# Mutating a minibinder against Immunity protein 42

The target is Immunity protein 42 from Xenorhabdus: MMENHKKYTMKQANDILYSILGGDISVLEHIDFPQDGRYKLLGKIDDWESLDDHEILNKIFFKQYIHNDIYIITDLSYSKDEVYFIKKENINIFIDCYRKLNSQCFFNGATFFISPSDQTLLEFNDDGYVFLHKLPILLDDKGRELMLKYKGIIY

The starting minibinder is: SEDSEDERYEKLFVSGIKINLAKWAIFRYLDGDEDAKEEIISLLEGMSKEDLITVLKIAIRILRRMKMA

Folding the sequences together gives this model.
């Protein structure tokens, strides 16, 4: 039962997401945190590395903020060149499938849930912080430089 | 250019570049890619003591969570 999700390469997912996200998915670690209300710190999960994936899912407020289909970028996404697309109601089944297919927990580092229809990016980071970002994101100076160079826009 | 630097862009979310490369190589090694072992060693050789400690903590996390999976 491998068909509870669709997989895209990083390039394919970026082609789909670029205009809505406001940047390349390769620069997600350069999301800026301006003090204009574009992001919200939802909390920090202390000792998250000791928690089961479904406990972490509940603690990131997934059901509260994700209402439509999502693209998921995990640490394995970068190592395997895979971005996952699921219907939001399949999240629990997908997490179980992910664990079996990869022999790894689903939450094992920075994890991004991108919902184009909700215009929302839910971020869980390596330190256990949970951020909610409005789309399009804003990039810090380094992220803007990288995005402009990548898209062929040169200063 | 976009050629060789594009590969680095695509794999880099740009802060902690060598740490992320080491993390991803550790995932590949644990998944059975024995060639990733030499990549890990090469990346570690150039790291500061602080960065080495960070990679070690990440490796321990990966192993712990692998057993939980």
């Amino acid at each position: 039962m491998m068909e509870n999700h669709k997989k895209y390469t990083m390039k394919q997912a970026n082609d789909i997401l670029y205009s809505i996200l406001g940047g390349d998915i390769s620069v997600l670690e350069h999301i800026d945190f301006p003090q204009d209300g574009r992001y919200k710190l939802l909390g920090k999960i202390d000792d998250w590395e000791s928690l089961d994936d479904h406990e972490i899912l509940n603690k990131i407020f997934f059901k509260q903020y994700i209402h439509n289909d999502i693209y998921i970028i995990t640490d394995l996404s970068y190592s395997k060149d895979e971005v996952y697309f699921i219907k939001k109601e399949n999240i629990n089944i997908f997490i179980d499938c992910y664990r079996k297919l990869n022999s790894q927990c689903f939450f094992n580092g920075a994890t991004f849930f991108i919902s184009p229809s909700d215009q929302t990016l839910l971020e869980f980071n390596d330190d256990g912080y949970v951020f909610l970002h409005k789309l399009p994101i804003l990039l810090d100076d380094k992220g803007r430089e990288l995005m402009l160079k990548y898209k062929g826009i040169i200063y | 250019s976009e050629d060789s630097e594009d590969e680095r862009y695509e794999k880099l979310f740009v802060s902690g570049i060598k740490i992320n490369l080491a993390k991803w190589a550790i995932f590949r090694y644990l998944d059975g890619d024995e060639d990733a072992k030499e990549e890990i060693i090469s990346l570690l050789e150039g790291m500061s003591k602080e960065d080495l400690i960070t990679v070690l903590k990440i490796a321990i996390r990966i192993l712990r969570r692998m057993k939980m999976a």

All structures and binding effects here are computed, not measured, and may be mistaken.

## Step 1: p.Leu12Ile/p.Asn20Ser

In the binder's first helix, Leu12 has no stable target contact, while Asn20 hydrogen-bonds to target Glu29. Here p.Leu12Ile/p.Asn20Ser sharply lowers predicted binding, so the starting design remains the parent sequence. The variant cannot be placed reliably on the target. Serine may be too short to reach Glu29, but either mutation could be responsible.

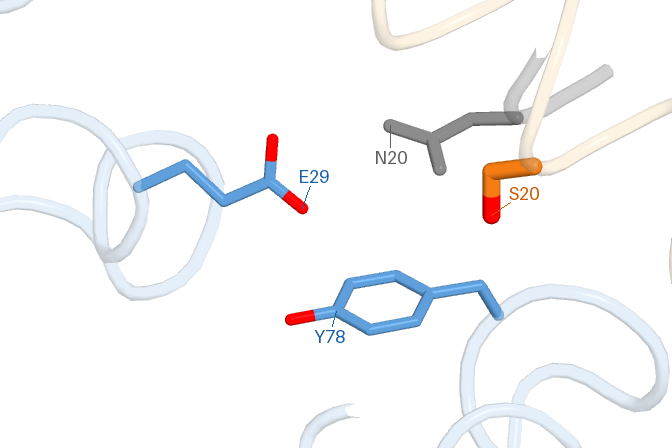
p.Asn20Ser is overlaid on the parent pose, with the old side chain gray, the new one orange, and target Glu29 and Tyr78 blue. Dashes in these pictures mark polar contacts in a single prediction; a bond that most other predictions lack is treated as absent in the text.

## Step 2: p.Asp31Leu/p.Arg65Lys

Binder Asp31 only grazes target Lys80. Arg65, in the binder's third helix, lies against target Trp48, Glu49, Cys105 and Asn108, pairs with Asp53, and hydrogen-bonds to the backbones of Glu49, Leu51 and Phe107. Against the parent sequence, p.Asp31Leu/p.Arg65Lys is predicted to bind far more weakly and is dropped. No dependable pose emerges. Lysine keeps the charge but probably cannot reproduce arginine's spread of hydrogen bonds, though the leucine may also contribute.

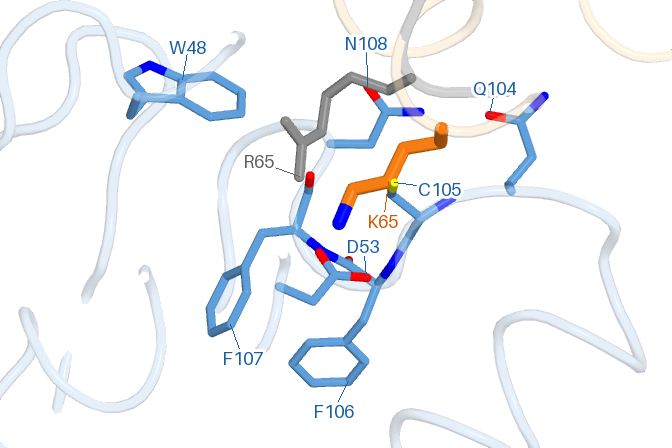
p.Arg65Lys is overlaid on the parent pose near target Trp48, Asp53 and Phe107.

## Step 3: p.Ser15Asn

Ser15, in the binder's first helix, makes no lasting target contact. The p.Ser15Asn variant's engagement with the target is expected to fade, so serine stays. Its placement is uncertain, and the contacts offer no explanation.

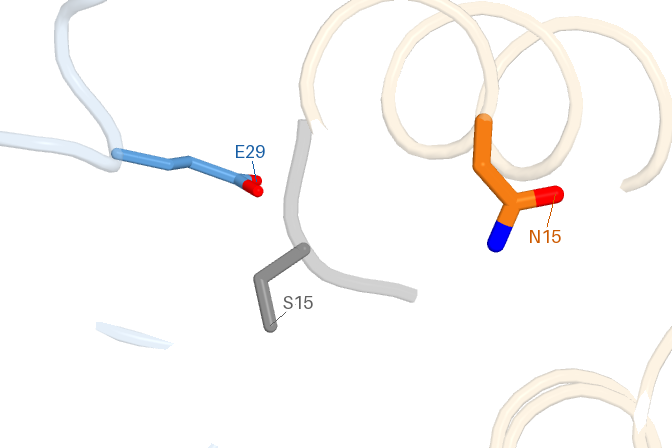
p.Ser15Asn is overlaid on the parent pose near target Glu29.

## Step 4: p.Phe27His

Here p.Phe27His is examined, changing a first-helix ring that rests against target Asp75, Leu76 and Asn108. Predicted binding is greatly enhanced, and the variant becomes the parent sequence.

His27 still meets target Asp75 and Leu76. Elsewhere on the helix, binder Asp6, Phe13 and Ile17 gain contact with target Lys142, Met147 and Ile154, respectively. A smaller, more polar ring may suit the acidic Asp75 and let the whole helix settle closer.

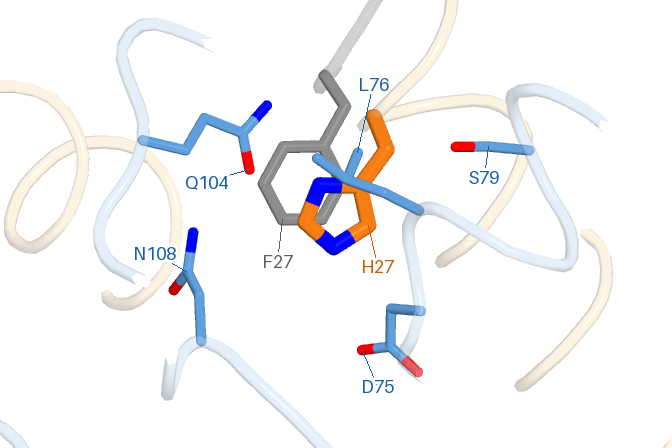
p.Phe27His appears beside target Asp75, Leu76 and Asn108.

## Step 5: p.Tyr9Asp/p.Arg65Thr

Binder Tyr9 hydrogen-bonds to target Asp32 and leans on Lys142 and Leu146, while binder Arg65 holds its network around target Asp53. Under p.Tyr9Asp/p.Arg65Thr, modelled binding is severely impaired, and the pair is discarded. There is no trustworthy pose. Both replacements are probably too short to reach the old partners.

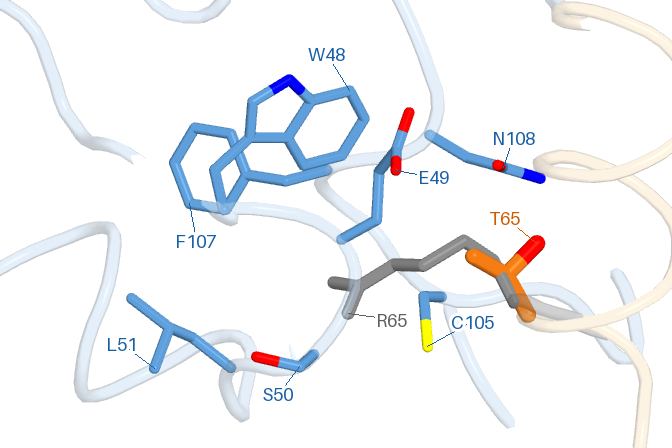
p.Arg65Thr is overlaid on the parent pose near target Trp48, Glu49 and Phe107.

## Step 6: p.Asp6Asn/p.Arg61Ser

Binder Asp6 touches target Lys142. Binder Arg61 lies against target Trp48 and Glu49 and forms salt bridges with Asp75 and Asp126. Here p.Asp6Asn/p.Arg61Ser keeps predicted binding about steady, and the parent sequence stands.

Asn6 retains the Lys142 contact. Ser61 loses the bridges but keeps the packing and hydrogen-bonds to target Glu49, while binder Arg64 gains a bridge to target Asp47. These gains may offset the loss.

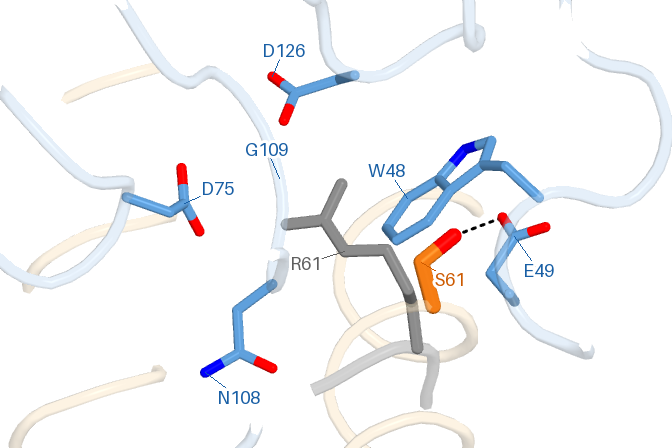
p.Arg61Ser appears among target Trp48, Glu49, Asp75 and Asp126.

## Step 7: p.Glu10Ile/p.Arg61Gly

Binder Glu10 touches target Leu146, pairs with Lys149 and hydrogen-bonds to Tyr150. Binder Arg61 bridges to target Asp75 and Asp126. Compared with the parent sequence, p.Glu10Ile/p.Arg61Gly is far weaker in the prediction and is rejected. Its pose is unresolved. Isoleucine cannot make glutamate's polar bonds, and glycine may loosen the helix and forfeit packing that serine preserves. Either could explain the drop.

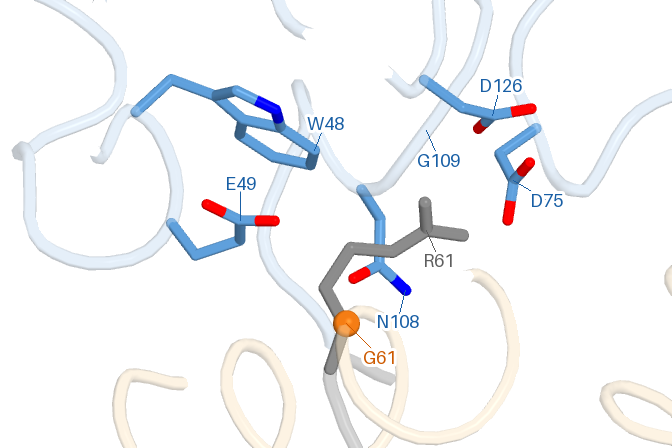
p.Arg61Gly is shown with target Trp48, Glu49, Asp75 and Asp126.

## Step 8: p.His27Tyr/p.Arg64Lys

Binder His27 contacts target Asp75 and Leu76, and binder Arg64 rests on target Ser50. The p.His27Tyr/p.Arg64Lys variant's computed engagement fades sharply, and neither mutation is kept. No reliable complex is found. Tyrosine may be too bulky at a site that favors histidine over phenylalanine, but its effect is not isolated.

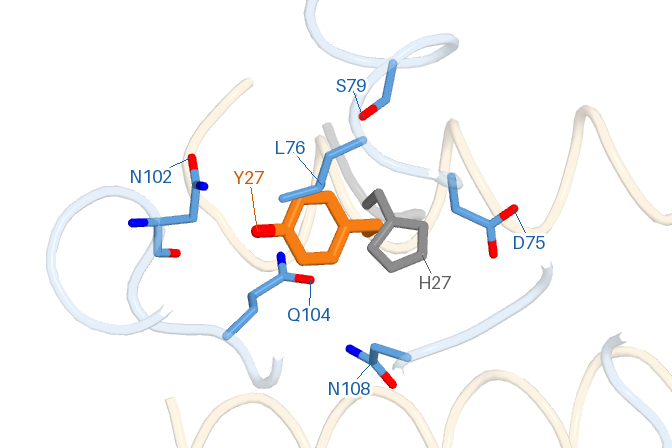
p.His27Tyr is overlaid on the parent pose near target Asp75, Leu76 and Asn108.

## Step 9: p.Ile62Val

This step examines p.Ile62Val, trimming a third-helix side chain that only brushes target Asn108. Predicted binding is greatly diminished, so isoleucine stays. Val62 skims target Gln104 and Asn108, and binder Asp6 loses target Lys142. Such small changes do not explain the size of the drop, though isoleucine might support the binder's own fold.

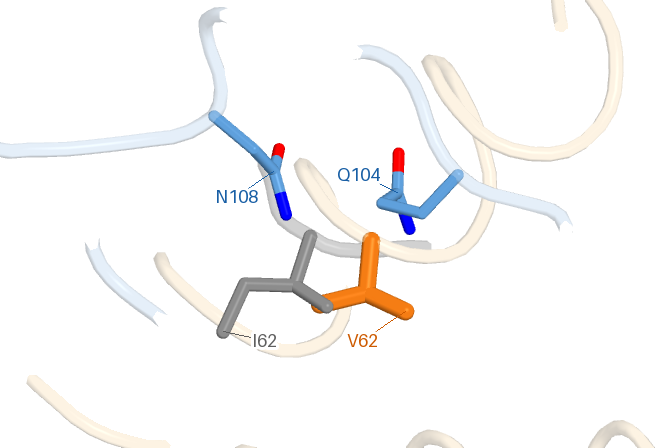
p.Ile62Val appears near target Gln104 and Asn108.

## Step 10: p.Phe13Asp/p.His27Tyr

Binder Phe13 nestles among target His30, Leu146, Met147 and Tyr150, while binder His27 meets target Asp75 and Leu76. Predicted binding under p.Phe13Asp/p.His27Tyr is impaired, and the parent sequence is retained.

Tyr27 adds hydrogen bonds to target Asp75 and Asn108, but Asp13 keeps only Leu146, and binder Glu10 loses target Leu146 and Tyr150. Putting a small acid on a largely nonpolar patch plausibly costs more than any new bonds return.

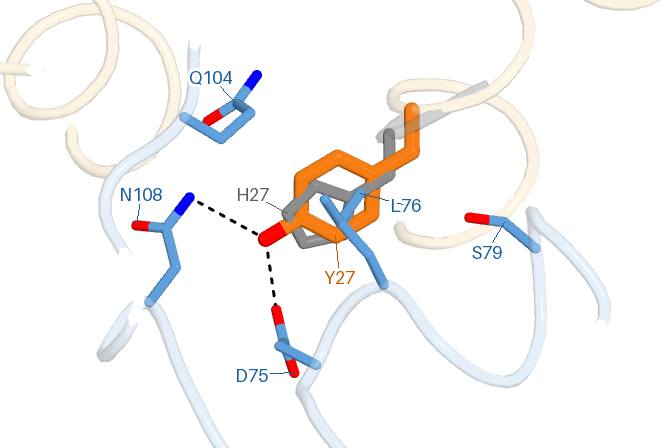
p.His27Tyr is shown with target Asp75, Leu76, Gln104 and Asn108.

## Step 11: p.Leu21Arg

Leu21, in the binder's first helix, lightly touches target Ile153 and Ile154. Here p.Leu21Arg lowers computed binding steeply and is discarded. Arg21 lies against Ile153, while binder Phe13 loses target Met147. A charged group probably sits poorly beside these hydrophobic isoleucines.

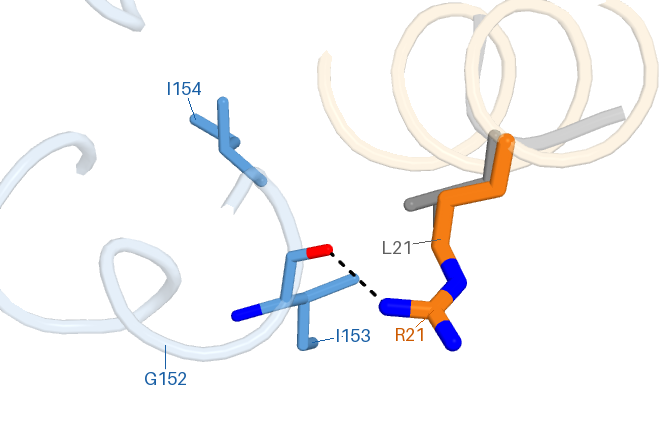
p.Leu21Arg appears beside target Gly152, Ile153 and Ile154.

## Step 12: p.Glu2Asn/p.Leu12Glu

Neither Glu2 nor Leu12, both in the binder's first helix, has a persistent target contact. Against the parent sequence, p.Glu2Asn/p.Leu12Glu is predicted to bind more strongly, and both mutations carry forward.

The new residues also lack stable target contacts. Binder Tyr9, however, gains packing with target Phe33 and a hydrogen bond to Asp140, while binder Ala69 loses target Cys105. The benefit seems indirect, perhaps a shift in how the helix sits, and cannot be assigned to either mutation.

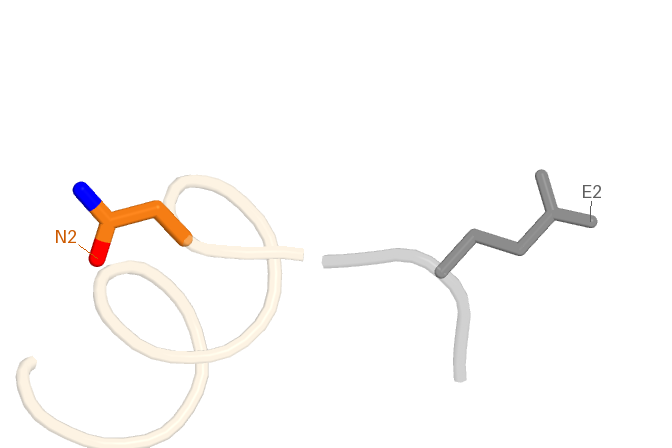
p.Glu2Asn is shown with the old binder overlaid on the new pose and no target residue near enough to draw.

## Step 13: p.Trp24Tyr

Binder Trp24 lies across target Glu29, Asp75 and Tyr78 and hydrogen-bonds to Asp75. The p.Trp24Tyr variant's engagement is expected to remain about steady, and it is not adopted. Tyr24 contacts target Asp75, Tyr78 and Ile154, while binder Tyr9 loses target Phe33, Asp140 and Lys142. Another aromatic ring apparently supplies enough packing without that hydrogen bond.

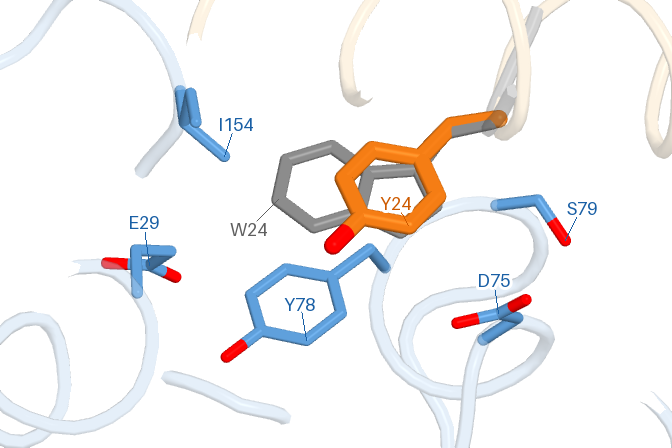
p.Trp24Tyr appears among target Glu29, Asp75, Tyr78 and Ile154.

## Step 14: p.Tyr9Leu/p.Met68Lys

Here p.Tyr9Leu/p.Met68Lys is examined. Binder Tyr9 contacts target Phe33, Asp140, Lys142 and Leu146, and binder Met68 touches target Ser50. Modelled binding is essentially unaffected, so the parent sequence stays.

Leu9 merely grazes Lys142, and other first-helix contacts fall away. Lys68, however, meets target Cys105 and forms a salt bridge with Asp52. A gain at one end of the interface may balance a loss at the other.

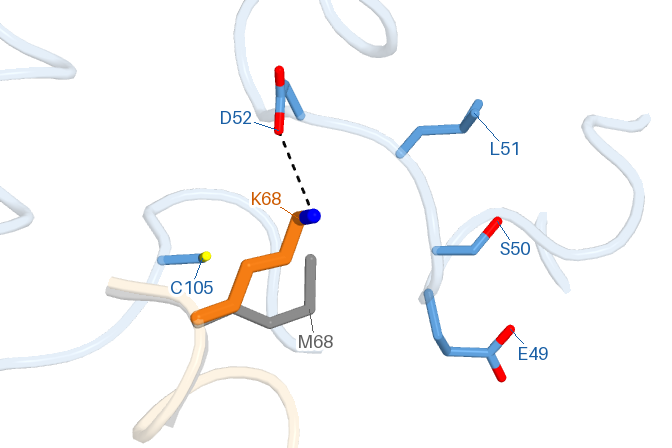
p.Met68Lys is shown with target Ser50, Asp52 and Cys105.

## Step 15: p.Trp24Lys

This mutation removes the binder ring that covers target Glu29, Asp75 and Tyr78. Under p.Trp24Lys, predicted binding is impaired, and tryptophan stays. Lys24 pairs with Glu29 and touches Tyr78 but loses Asp75, and binder Tyr9 loses target Leu146. Since tyrosine is tolerated at 24, a broad ring seems worth more there than a salt bridge.

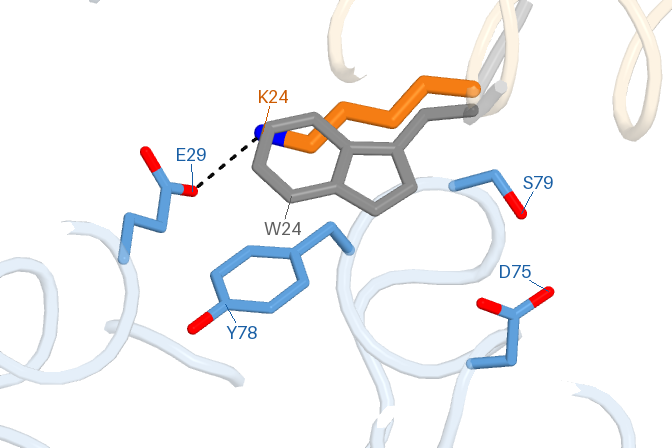
p.Trp24Lys appears beside target Glu29, Asp75 and Tyr78.

## Step 16: p.Asp31Glu/p.Arg64Glu

Binder Asp31 now forms a salt bridge with target Lys80, and binder Arg64 rests against target Glu49 and Ser50. Here p.Asp31Glu/p.Arg64Glu greatly lowers predicted binding and is rejected. The variant has no convincing placement. An acid at 64 may be repelled by target Glu49, although lengthening the side chain at 31 could also matter.

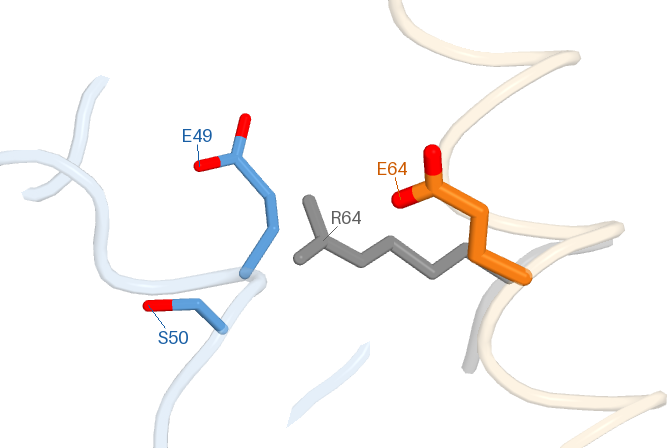
p.Arg64Glu is overlaid on the parent pose near target Glu49 and Ser50.

## Step 17: p.Leu21Trp

Binder Leu21 now sits against target Ile154. Compared with the parent sequence, p.Leu21Trp is roughly equivalent in computed binding and is not carried forward. Trp21 contacts target Ile153 and hydrogen-bonds to the Ile154 backbone, while binder Tyr9 loses its bond to target Asp140. This site appears to accept hydrophobic bulk more readily than arginine's charge.

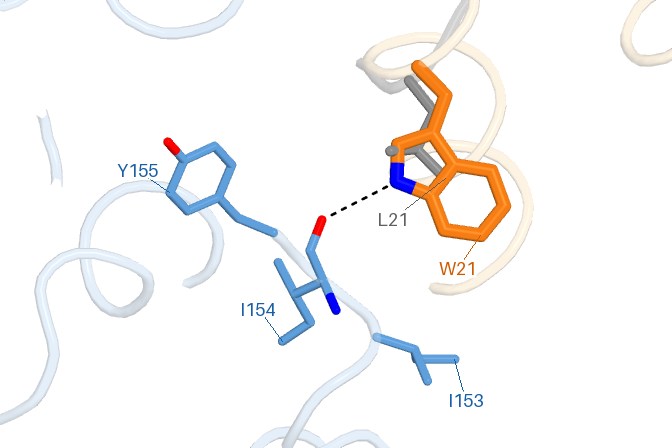
p.Leu21Trp is shown with target Ile153, Ile154 and Tyr155.

## Step 18: p.Glu10Tyr/p.Ala69Gln

Binder Glu10 touches target Leu146 and makes polar bonds to Lys149 and Tyr150. The binder's terminal Ala69 touches target Gln104. The p.Glu10Tyr/p.Ala69Gln variant's predicted engagement fades greatly, and the pair is dropped.

Tyr10 retains only packing against Lys149, and nearby binder Tyr9 and Val14 lose contacts too. Gln69 adds target Ser103, and binder His27 and Arg61 gain bonds to target Asp75. Losing Glu10 is the likelier cause, consistent with step 7, though neither step isolates it.

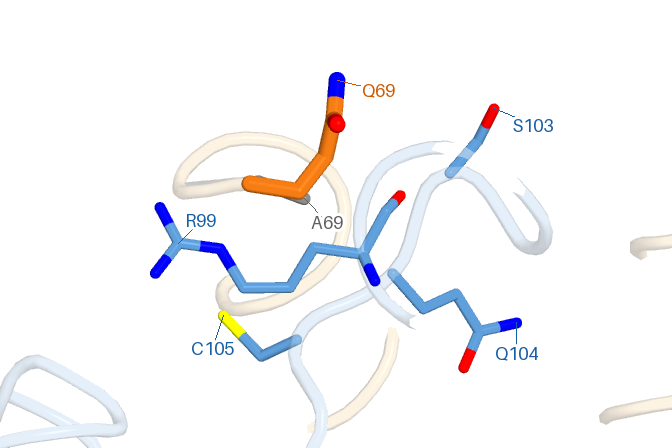
p.Ala69Gln appears near target Arg99, Ser103, Gln104 and Cys105.

## Step 19: p.Tyr9Phe

Here p.Tyr9Phe is examined, removing the hydroxyl from a binder residue that hydrogen-bonds to target Asp140 and contacts Phe33, Lys142 and Leu146. Predicted binding is diminished, so tyrosine stays.

Phe9 preserves the packing but not the bond. Binder Trp24 also loses target Asp75, and binder Arg61 its hydrogen bond to target Asn108. The hydroxyl may help seat the helix, but steps 13, 14 and 17 lose the Asp140 bond without a net penalty, so that bond alone is an incomplete explanation.

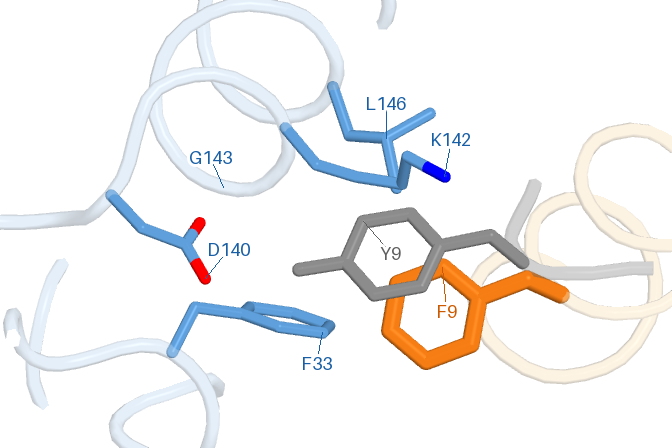
p.Tyr9Phe is shown with target Phe33, Asp140, Lys142 and Leu146.

## What this target wants from a binder

The best design carries p.Glu2Asn/p.Leu12Glu/p.Phe27His and is predicted to bind far better than the start, with a confidently modelled interface.

Its sequence is: SNDSEDERYEKEFVSGIKINLAKWAIHRYLDGDEDAKEEIISLLEGMSKEDLITVLKIAIRILRRMKMA

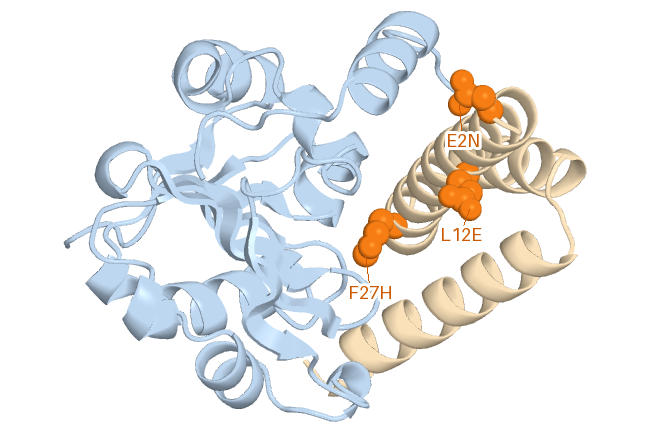
The final complex shows the target in pale blue, the binder in pale orange, and side chains that differ from the start as orange spheres.

Along the binder's first helix, the predictions favor tyrosine at 9 beside target Phe33, glutamate at 10 for target Lys149 and Tyr150, and hydrophobic Phe13 and Ile17 against target His30 and Tyr150. They favor a hydrophobic residue at 21 by the target's isoleucines, an aromatic ring at 24 against target Tyr78 and, most clearly, a compact histidine at 27 beside target Leu76.

The favored design also matches charges. Binder Lys23 pairs with target Asp75 and Asp126, and binder Asp31 with target Lys80. On the third helix, Arg61, Arg64 and Arg65 face an acidic surface. Arg65 looks like the anchor, reaching both target Asp53 and the target backbone, although it is only ever replaced alongside another mutation. Position 61 appears able to accept serine.

The predictions argue against arginine at binder position 21, lysine at 24 and phenylalanine at 9. Paired mutations also cast doubt on acids at 13 or 64, tyrosine at 27, glycine at 61 and replacing Glu10. Residues with little target contact matter too: the predictions favor Asn2 together with Glu12, and keeping Ser15 and Ile62.